The target was an excisionase-family DNA-binding domain from Micrococcaceae.

Target sequence: MRWDGLSVDPKYLEALFAKYPERLTPQDLEEIFGLSRNTVYRWLQTGVIPAYQVEKTWLIARDQVKDWVWENRNTLRKGQTPEVNDEDQP

Starting binder: SPPTEEEHILALLILLLRLLLIAAIRKNGSLTPEEARIVRRLIEQFKREHDRAAAERERRAAQ

Co-folded model of the target and the binder:
């Protein structure tokens, strides 16, 4: 599997998430992604991260996040890296 | 020699962050300029760590 010159092996996807319980906390997402608390909660609230909210509690299915990654891995095939503000933009 | 576990995990983190960035871009109003800058810097940092680990692996294989 080729991702912008990177090798992606499904067994390492399994291994990365296997260290965590089947229900993730927002703190687990901070650790996995290296993101701040504010970013994780914002992305949970806006639906960027696949999860359910029941009352004040986030239900984050570990395997749903994992499957989402695997199902969408081809969206990033060559040239799909999002552009952000820099001197290349008019 | 084949990529190490560290290299595979870093590649996965880069993939995850790129997917999240795309999803945030597609959900209008979900991404601030500060968040975009932070995530791009994380991706760049993980790419450098991945490439450093790969270079170290190649050096050891040459010994």

Every structure and binding effect described here was predicted by computation, not measured.

## Design 1: K27F

K27, in the binder's first helix, lay against target G47 and V48. Replacing it with phenylalanine was predicted to weaken binding, so the starting binder remained the template. No reliable complex emerged, perhaps because a rigid ring fitted poorly beside this target loop.

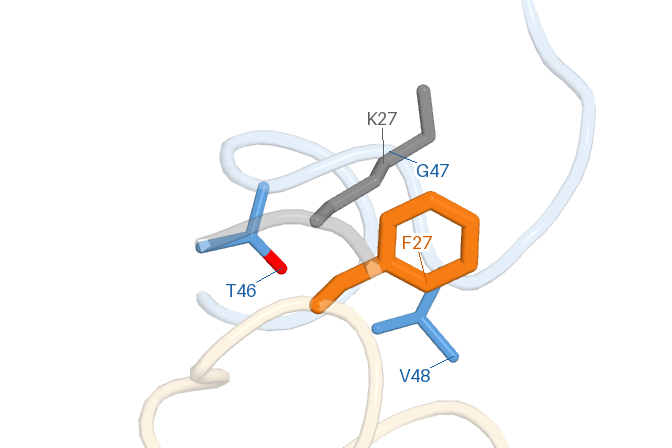
K27F near target T46, G47 and V48, with the old side chain gray, the new one orange and target residues blue. Each close-up shows one of several predicted models, with close polar atoms joined by dashes; only those that persist from model to model count as bonds in the text.

## Design 2: L17Q

Binder L17, midway along helix 1, touched target L35. With glutamine there, predicted affinity was lower, and the substitution was dropped. The binder could not be placed with confidence, but a polar amide was probably a poor partner for the target leucine.

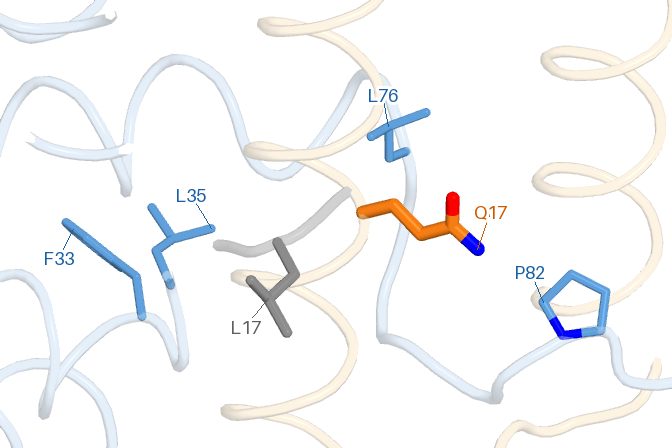
L17Q with target F33, L35, L76 and P82.

## Design 3: H8F

Phenylalanine replaced H8, which rested on target Y12 early in helix 1. The modelled interface deteriorated, and histidine stayed. The binding geometry became too uncertain to show why, although histidine's smaller, polar ring may have mattered.

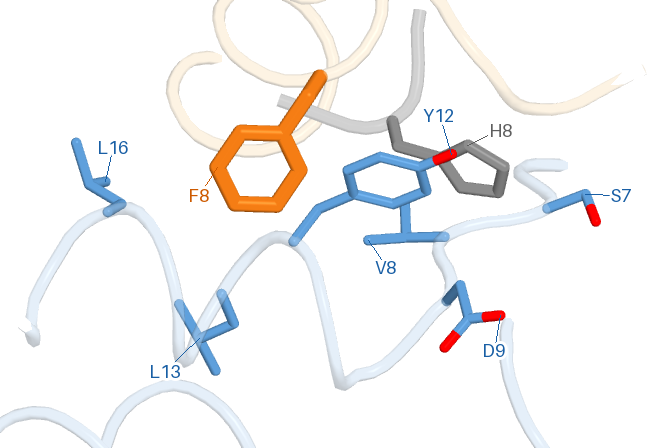
H8F with target V8, D9, Y12 and L13.

## Design 4: H50F

Phenylalanine replaced H50, which contacted target L6 from helix 2. The modelled interface improved, and this design became the template. F50 kept L6 and also reached target R2 and W3, suggesting that a larger, nonpolar ring covered the target's N-terminal segment better. Target L6 also exchanged binder A11 and I14 for P3 and H8 as partners.

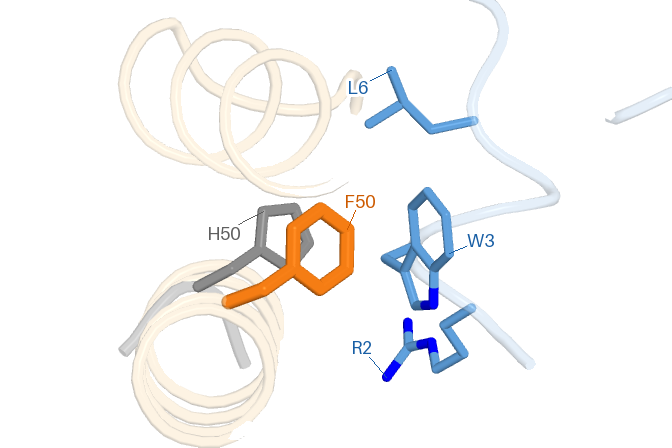
H50F beside target R2, W3 and L6.

## Design 5: I38D

I38, in helix 2, had no consistent target contact before its change to aspartate. Predicted affinity was much higher, and D38 was carried forward. It hydrogen-bonded to target S36 and T39 and to the S36 backbone, as carboxylates often do at the start of a helix. Elsewhere, binder N28 gained a hydrogen bond to target T46, while binder S30 lost backbone bonds to target R42 and W43. The gain may therefore have reflected a wider adjustment in this particular template as well as the aspartate's own bonds.

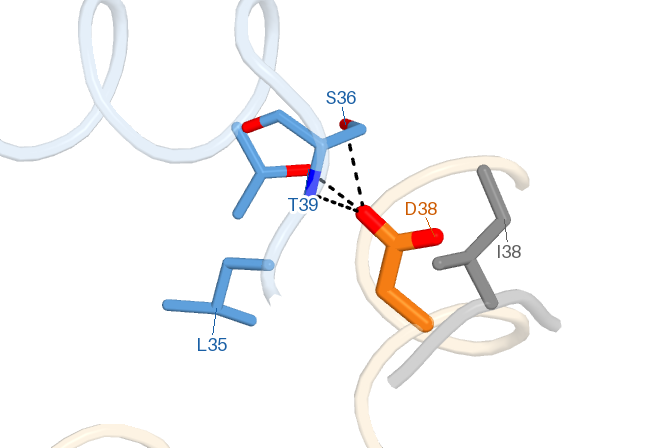
I38D beside target L35, S36 and T39.

## Design 6: L16I

Binder L16, seated against target F33 and V69 in the middle of the binder's first helix, became isoleucine. This was predicted to strengthen binding and entered the template. I16 had the same partners, and a few contacts elsewhere disappeared, so contacts did not explain the gain. The different branching may have fitted this hydrophobic site better.

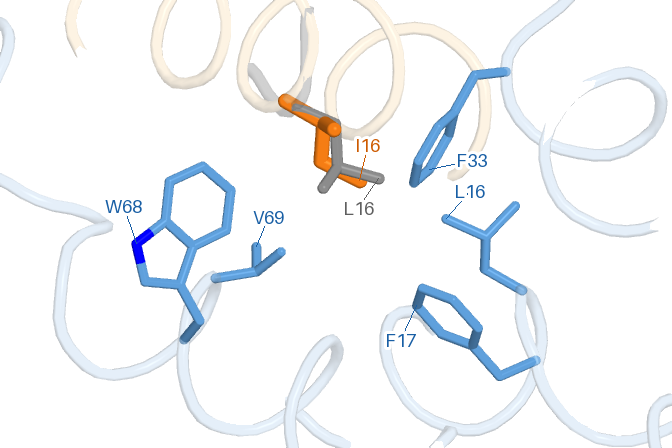
L16I among target F17, F33, W68 and V69.

## Design 7: E34S

Serine replaced E34, which only grazed target S36 and N38 from helix 2. Predicted affinity hardly moved, and the template was retained. S34 made no lasting contact, suggesting that the glutamate had contributed little.

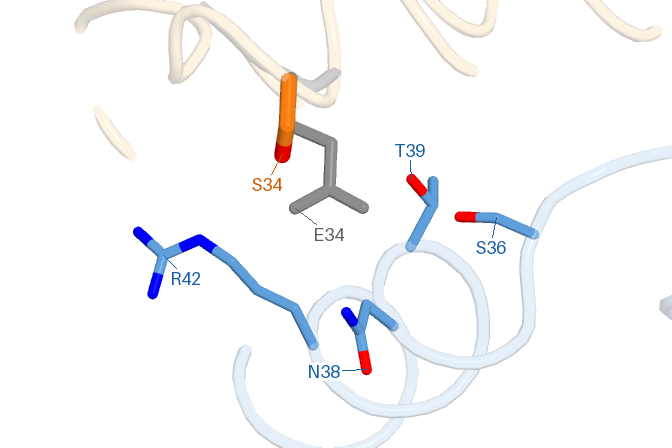
E34S near target S36, N38, T39 and R42.

## Design 8: D38I

Binder D38, hydrogen-bonded to target S36 and T39, was returned to isoleucine. The modelled interface was about as good as before, and the template kept aspartate. This time I38 lay against target L35 and S36, so nonpolar contact may have offset the lost bonds. The large advantage of aspartate in design 5 evidently depended on context, which now included L16I.

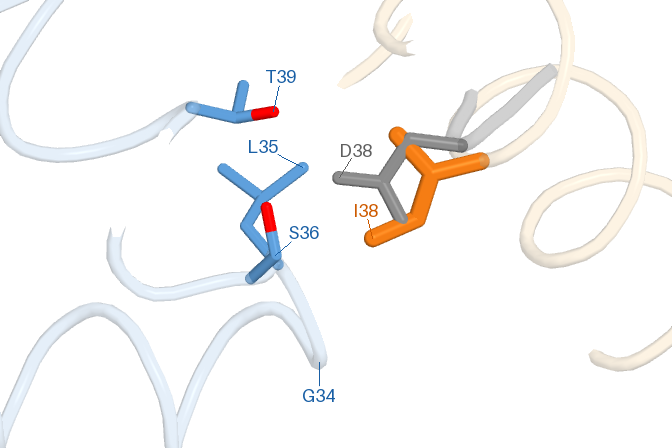
D38I with target G34, L35, S36 and T39.

## Design 9: L13Y

In helix 1, binder L13 met target L16 and F33. Substituting tyrosine was predicted to weaken binding, so leucine stayed. Y13 retained target L16 but lost F33, and binder I9 and I19's predecessor L19 lost target A15 and T75, respectively. The larger, hydroxyl-bearing ring probably disturbed the seating of the helix.

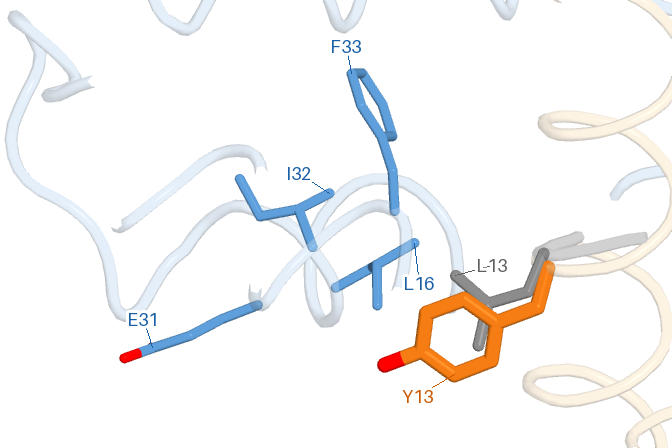
L13Y near target L16, E31, I32 and F33.

## Design 10: A36G

A36, in helix 2, brushed target V84 and was changed to glycine. Predicted binding was essentially unaffected, and alanine was kept. G36 had no regular partner, while binder E35 gained contact with target R42. The methyl group appeared to add little to the interface.

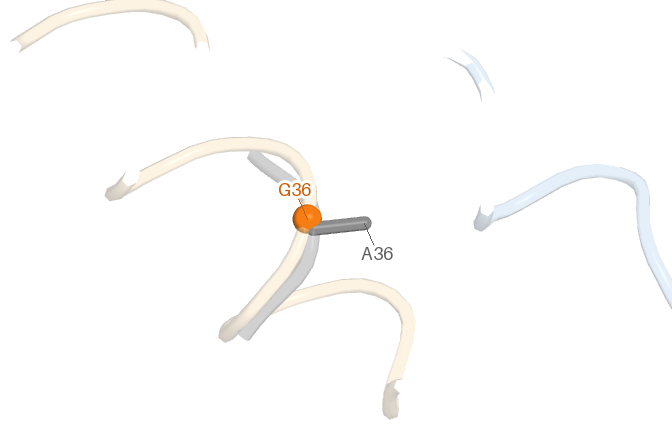
A36G, with no target residue close enough to draw.

## Design 11: K27E

Glutamate reversed the charge of binder K27, next to target G47 and V48. The design had similar predicted affinity and did not replace the template. E27 still touched V48, though not G47. Taken with K27F, this suggested that a flexible, polar side chain mattered more here than positive charge.

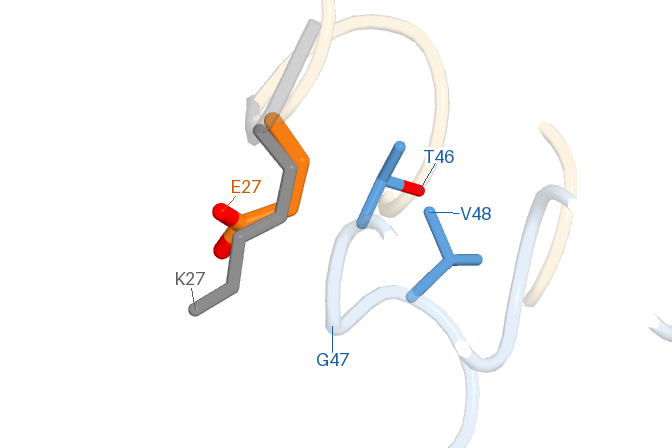
K27E beside target T46, G47 and V48.

## Design 12: E5V

At the start of helix 1, E5 leaned on target Y12. With valine, the modelled interface neither improved nor deteriorated appreciably, and the template stood. V5 also reached Y12, so this contact apparently needed no carboxylate.

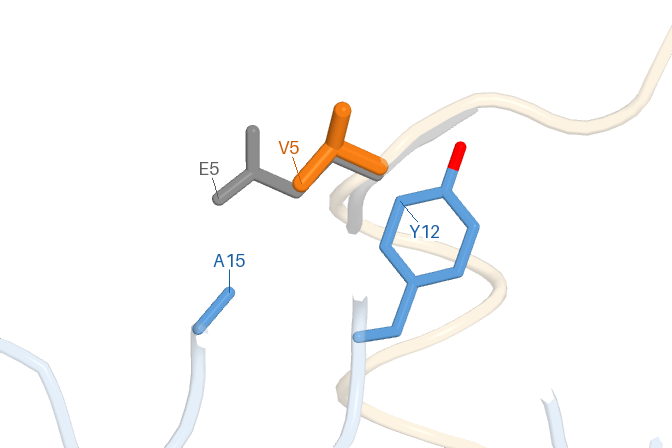
E5V near target Y12 and A15.

## Design 13: H8Y, A24M and K27F

These substitutions all fell in helix 1, where H8 had touched target L6 and Y12, A24 target W43 and V48, and K27 target G47 and V48. Predicted affinity was much lower, and none was kept. The model gave no dependable arrangement of the complex. K27F and a larger ring at position 8 had each been unfavorable earlier, and methionine may have crowded target W43, but their shares could not be separated.

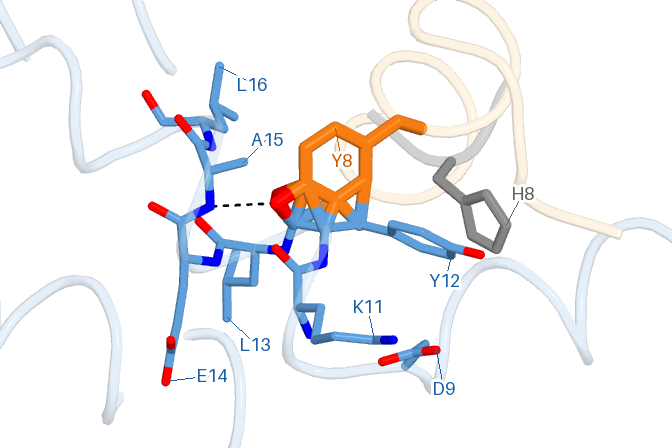
H8Y with target D9, K11, Y12 and L13.

## Design 14: L15K, L19I and L21A

Three leucines of helix 1 changed together. L15 had contacted target L76, L19 had met target W68, N72 and T75, and L21 had skimmed target P82 and V84. The combination was predicted to strengthen binding and became the template.

K15 lay against target W3 and hydrogen-bonded to the backbone of target L6. I19 kept target W68 and N72 and traded T75 for R73, while A21 only grazed target W43 and P82. Lysine may have suited its site by offering a hydrocarbon stem to the tryptophan and an amine to a backbone carbonyl. No substitution was tested alone, however, so the credit belonged to the set.

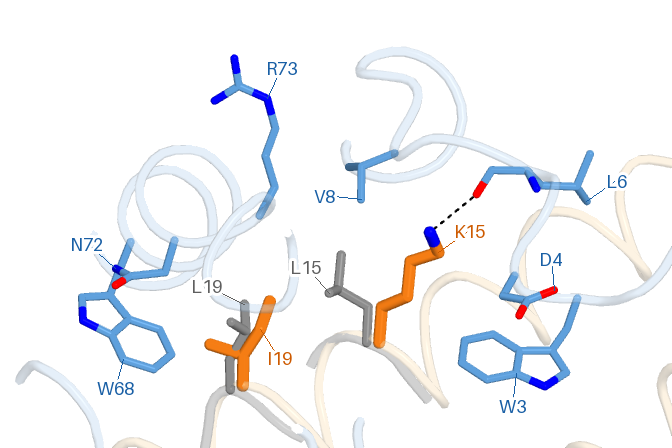
L19I and L15K with target W3, L6, W68, N72 and R73.

## Design 15: R18E

R18, which touched target W3 and L76 from helix 1, became glutamate. Predicted affinity stayed level, and arginine was retained. E18 kept only L76, and binder K15 lost both its contact with target W3 and its backbone bond to target L6. The contacts did not explain why this cost so little, which cautioned against crediting design 14 to those lysine interactions.

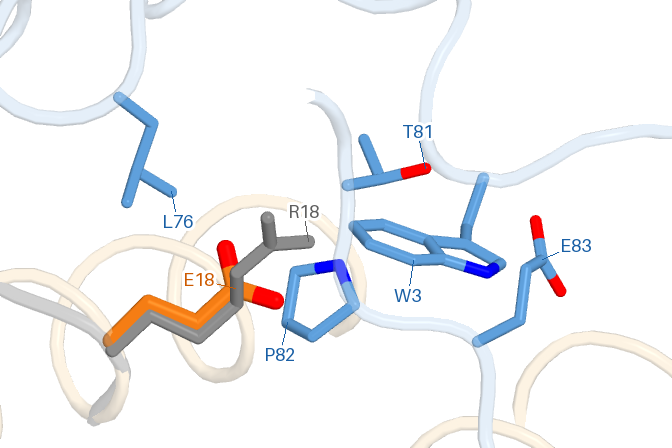
R18E near target W3, L76, T81 and P82.

## Design 16: N28F, E34M and V39A

N28, at the end of helix 1, had hydrogen-bonded to target T46. In helix 2, E34 had bonded to target N38 and V39 had lightly touched target W43. With all three replaced, the modelled interface deteriorated, and the design was set aside.

F28 and M34 kept their neighbors without the hydrogen bonds, A39 had no stable contact, and binder K27 lost target G47 and V48. The new ring may have displaced K27, although the lost bonds or the smaller residue at 39 could also have contributed.

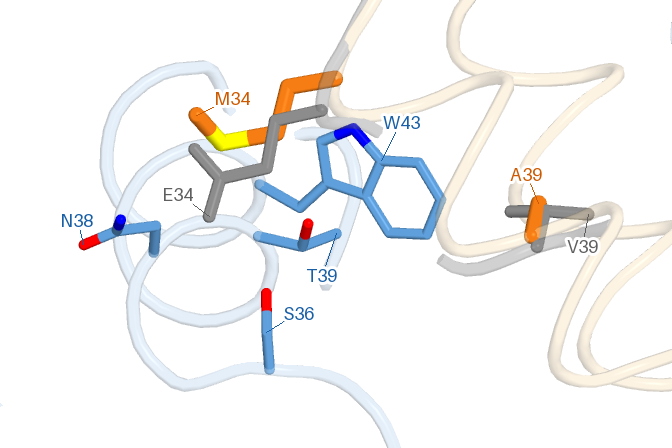
E34M and V39A with target S36, N38, T39 and W43.

## Design 17: N28S

Binder N28, with its hydrogen bond to target T46, was shortened to serine. This made little difference to predicted binding, and the template was unchanged. S28 no longer engaged the target consistently, so losing that bond alone was unlikely to explain design 16.

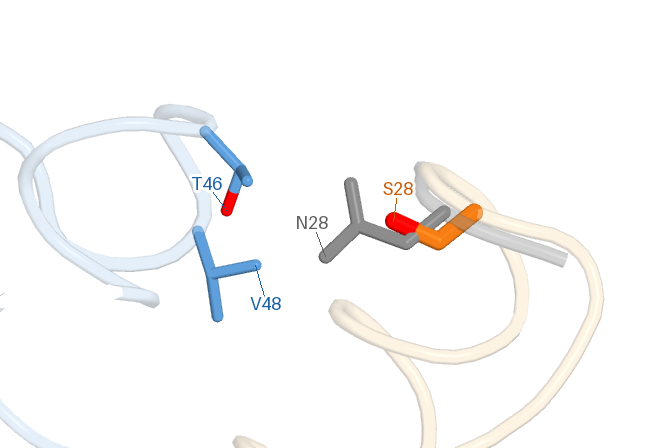
N28S near target T46 and V48.

## Design 18: A36G

Glycine again replaced A36, which in this template had no persistent target contact. Predicted affinity was much the same, and alanine stayed. G36 likewise made none, as expected for a helix 2 position outside the interface.

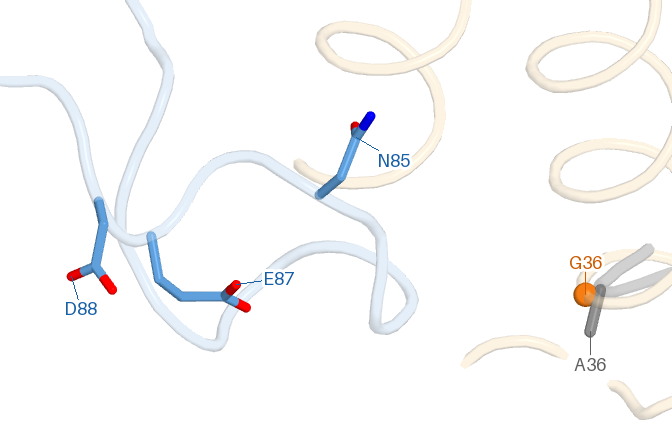
A36G with target N85, E87 and D88.

## The resulting binder and the target's preferences

Design 14 ranked best among the variants, carrying L15K, L16I, L19I, L21A, I38D and H50F. Its interface was modelled with confidence, and its predicted affinity was much higher than that of the starting binder.

Final sequence: SPPTEEEHILALLIKILRILAIAAIRKNGSLTPEEARDVRRLIEQFKREFDRAAAERERRAAQ

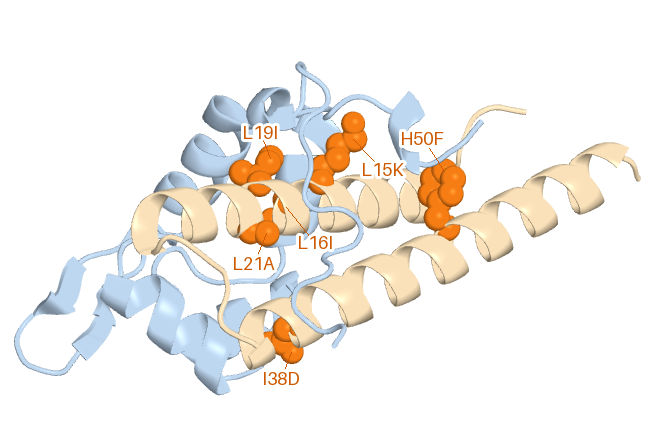
The whole final complex, with the target pale blue, the binder pale orange and side chains that differ from the start as orange spheres.

The predictions favored an aliphatic face on binder helix 1, with L13 against target L16, I16 against target F33 and V69, and L17 against target L35. Binder L12 and L20 extended this face but were never varied, while K15, I19 and A21 were supported only as a group. On helix 2, they favored phenylalanine at 50 against target R2, W3 and L6. Aspartate at 38 suited target S36 and T39, although isoleucine did about as well in a later template.

Binder positions 5, 18, 27, 28, 34 and 36 each tolerated a smaller or oppositely charged residue. The predictions argued against glutamine at 17, tyrosine at 13 and phenylalanine at 8 or 27, and against both combinations that added aromatic rings to helix 1. Along that helix, they favored keeping the hydrophobic contacts aliphatic and the side chains at 8 and 27 polar.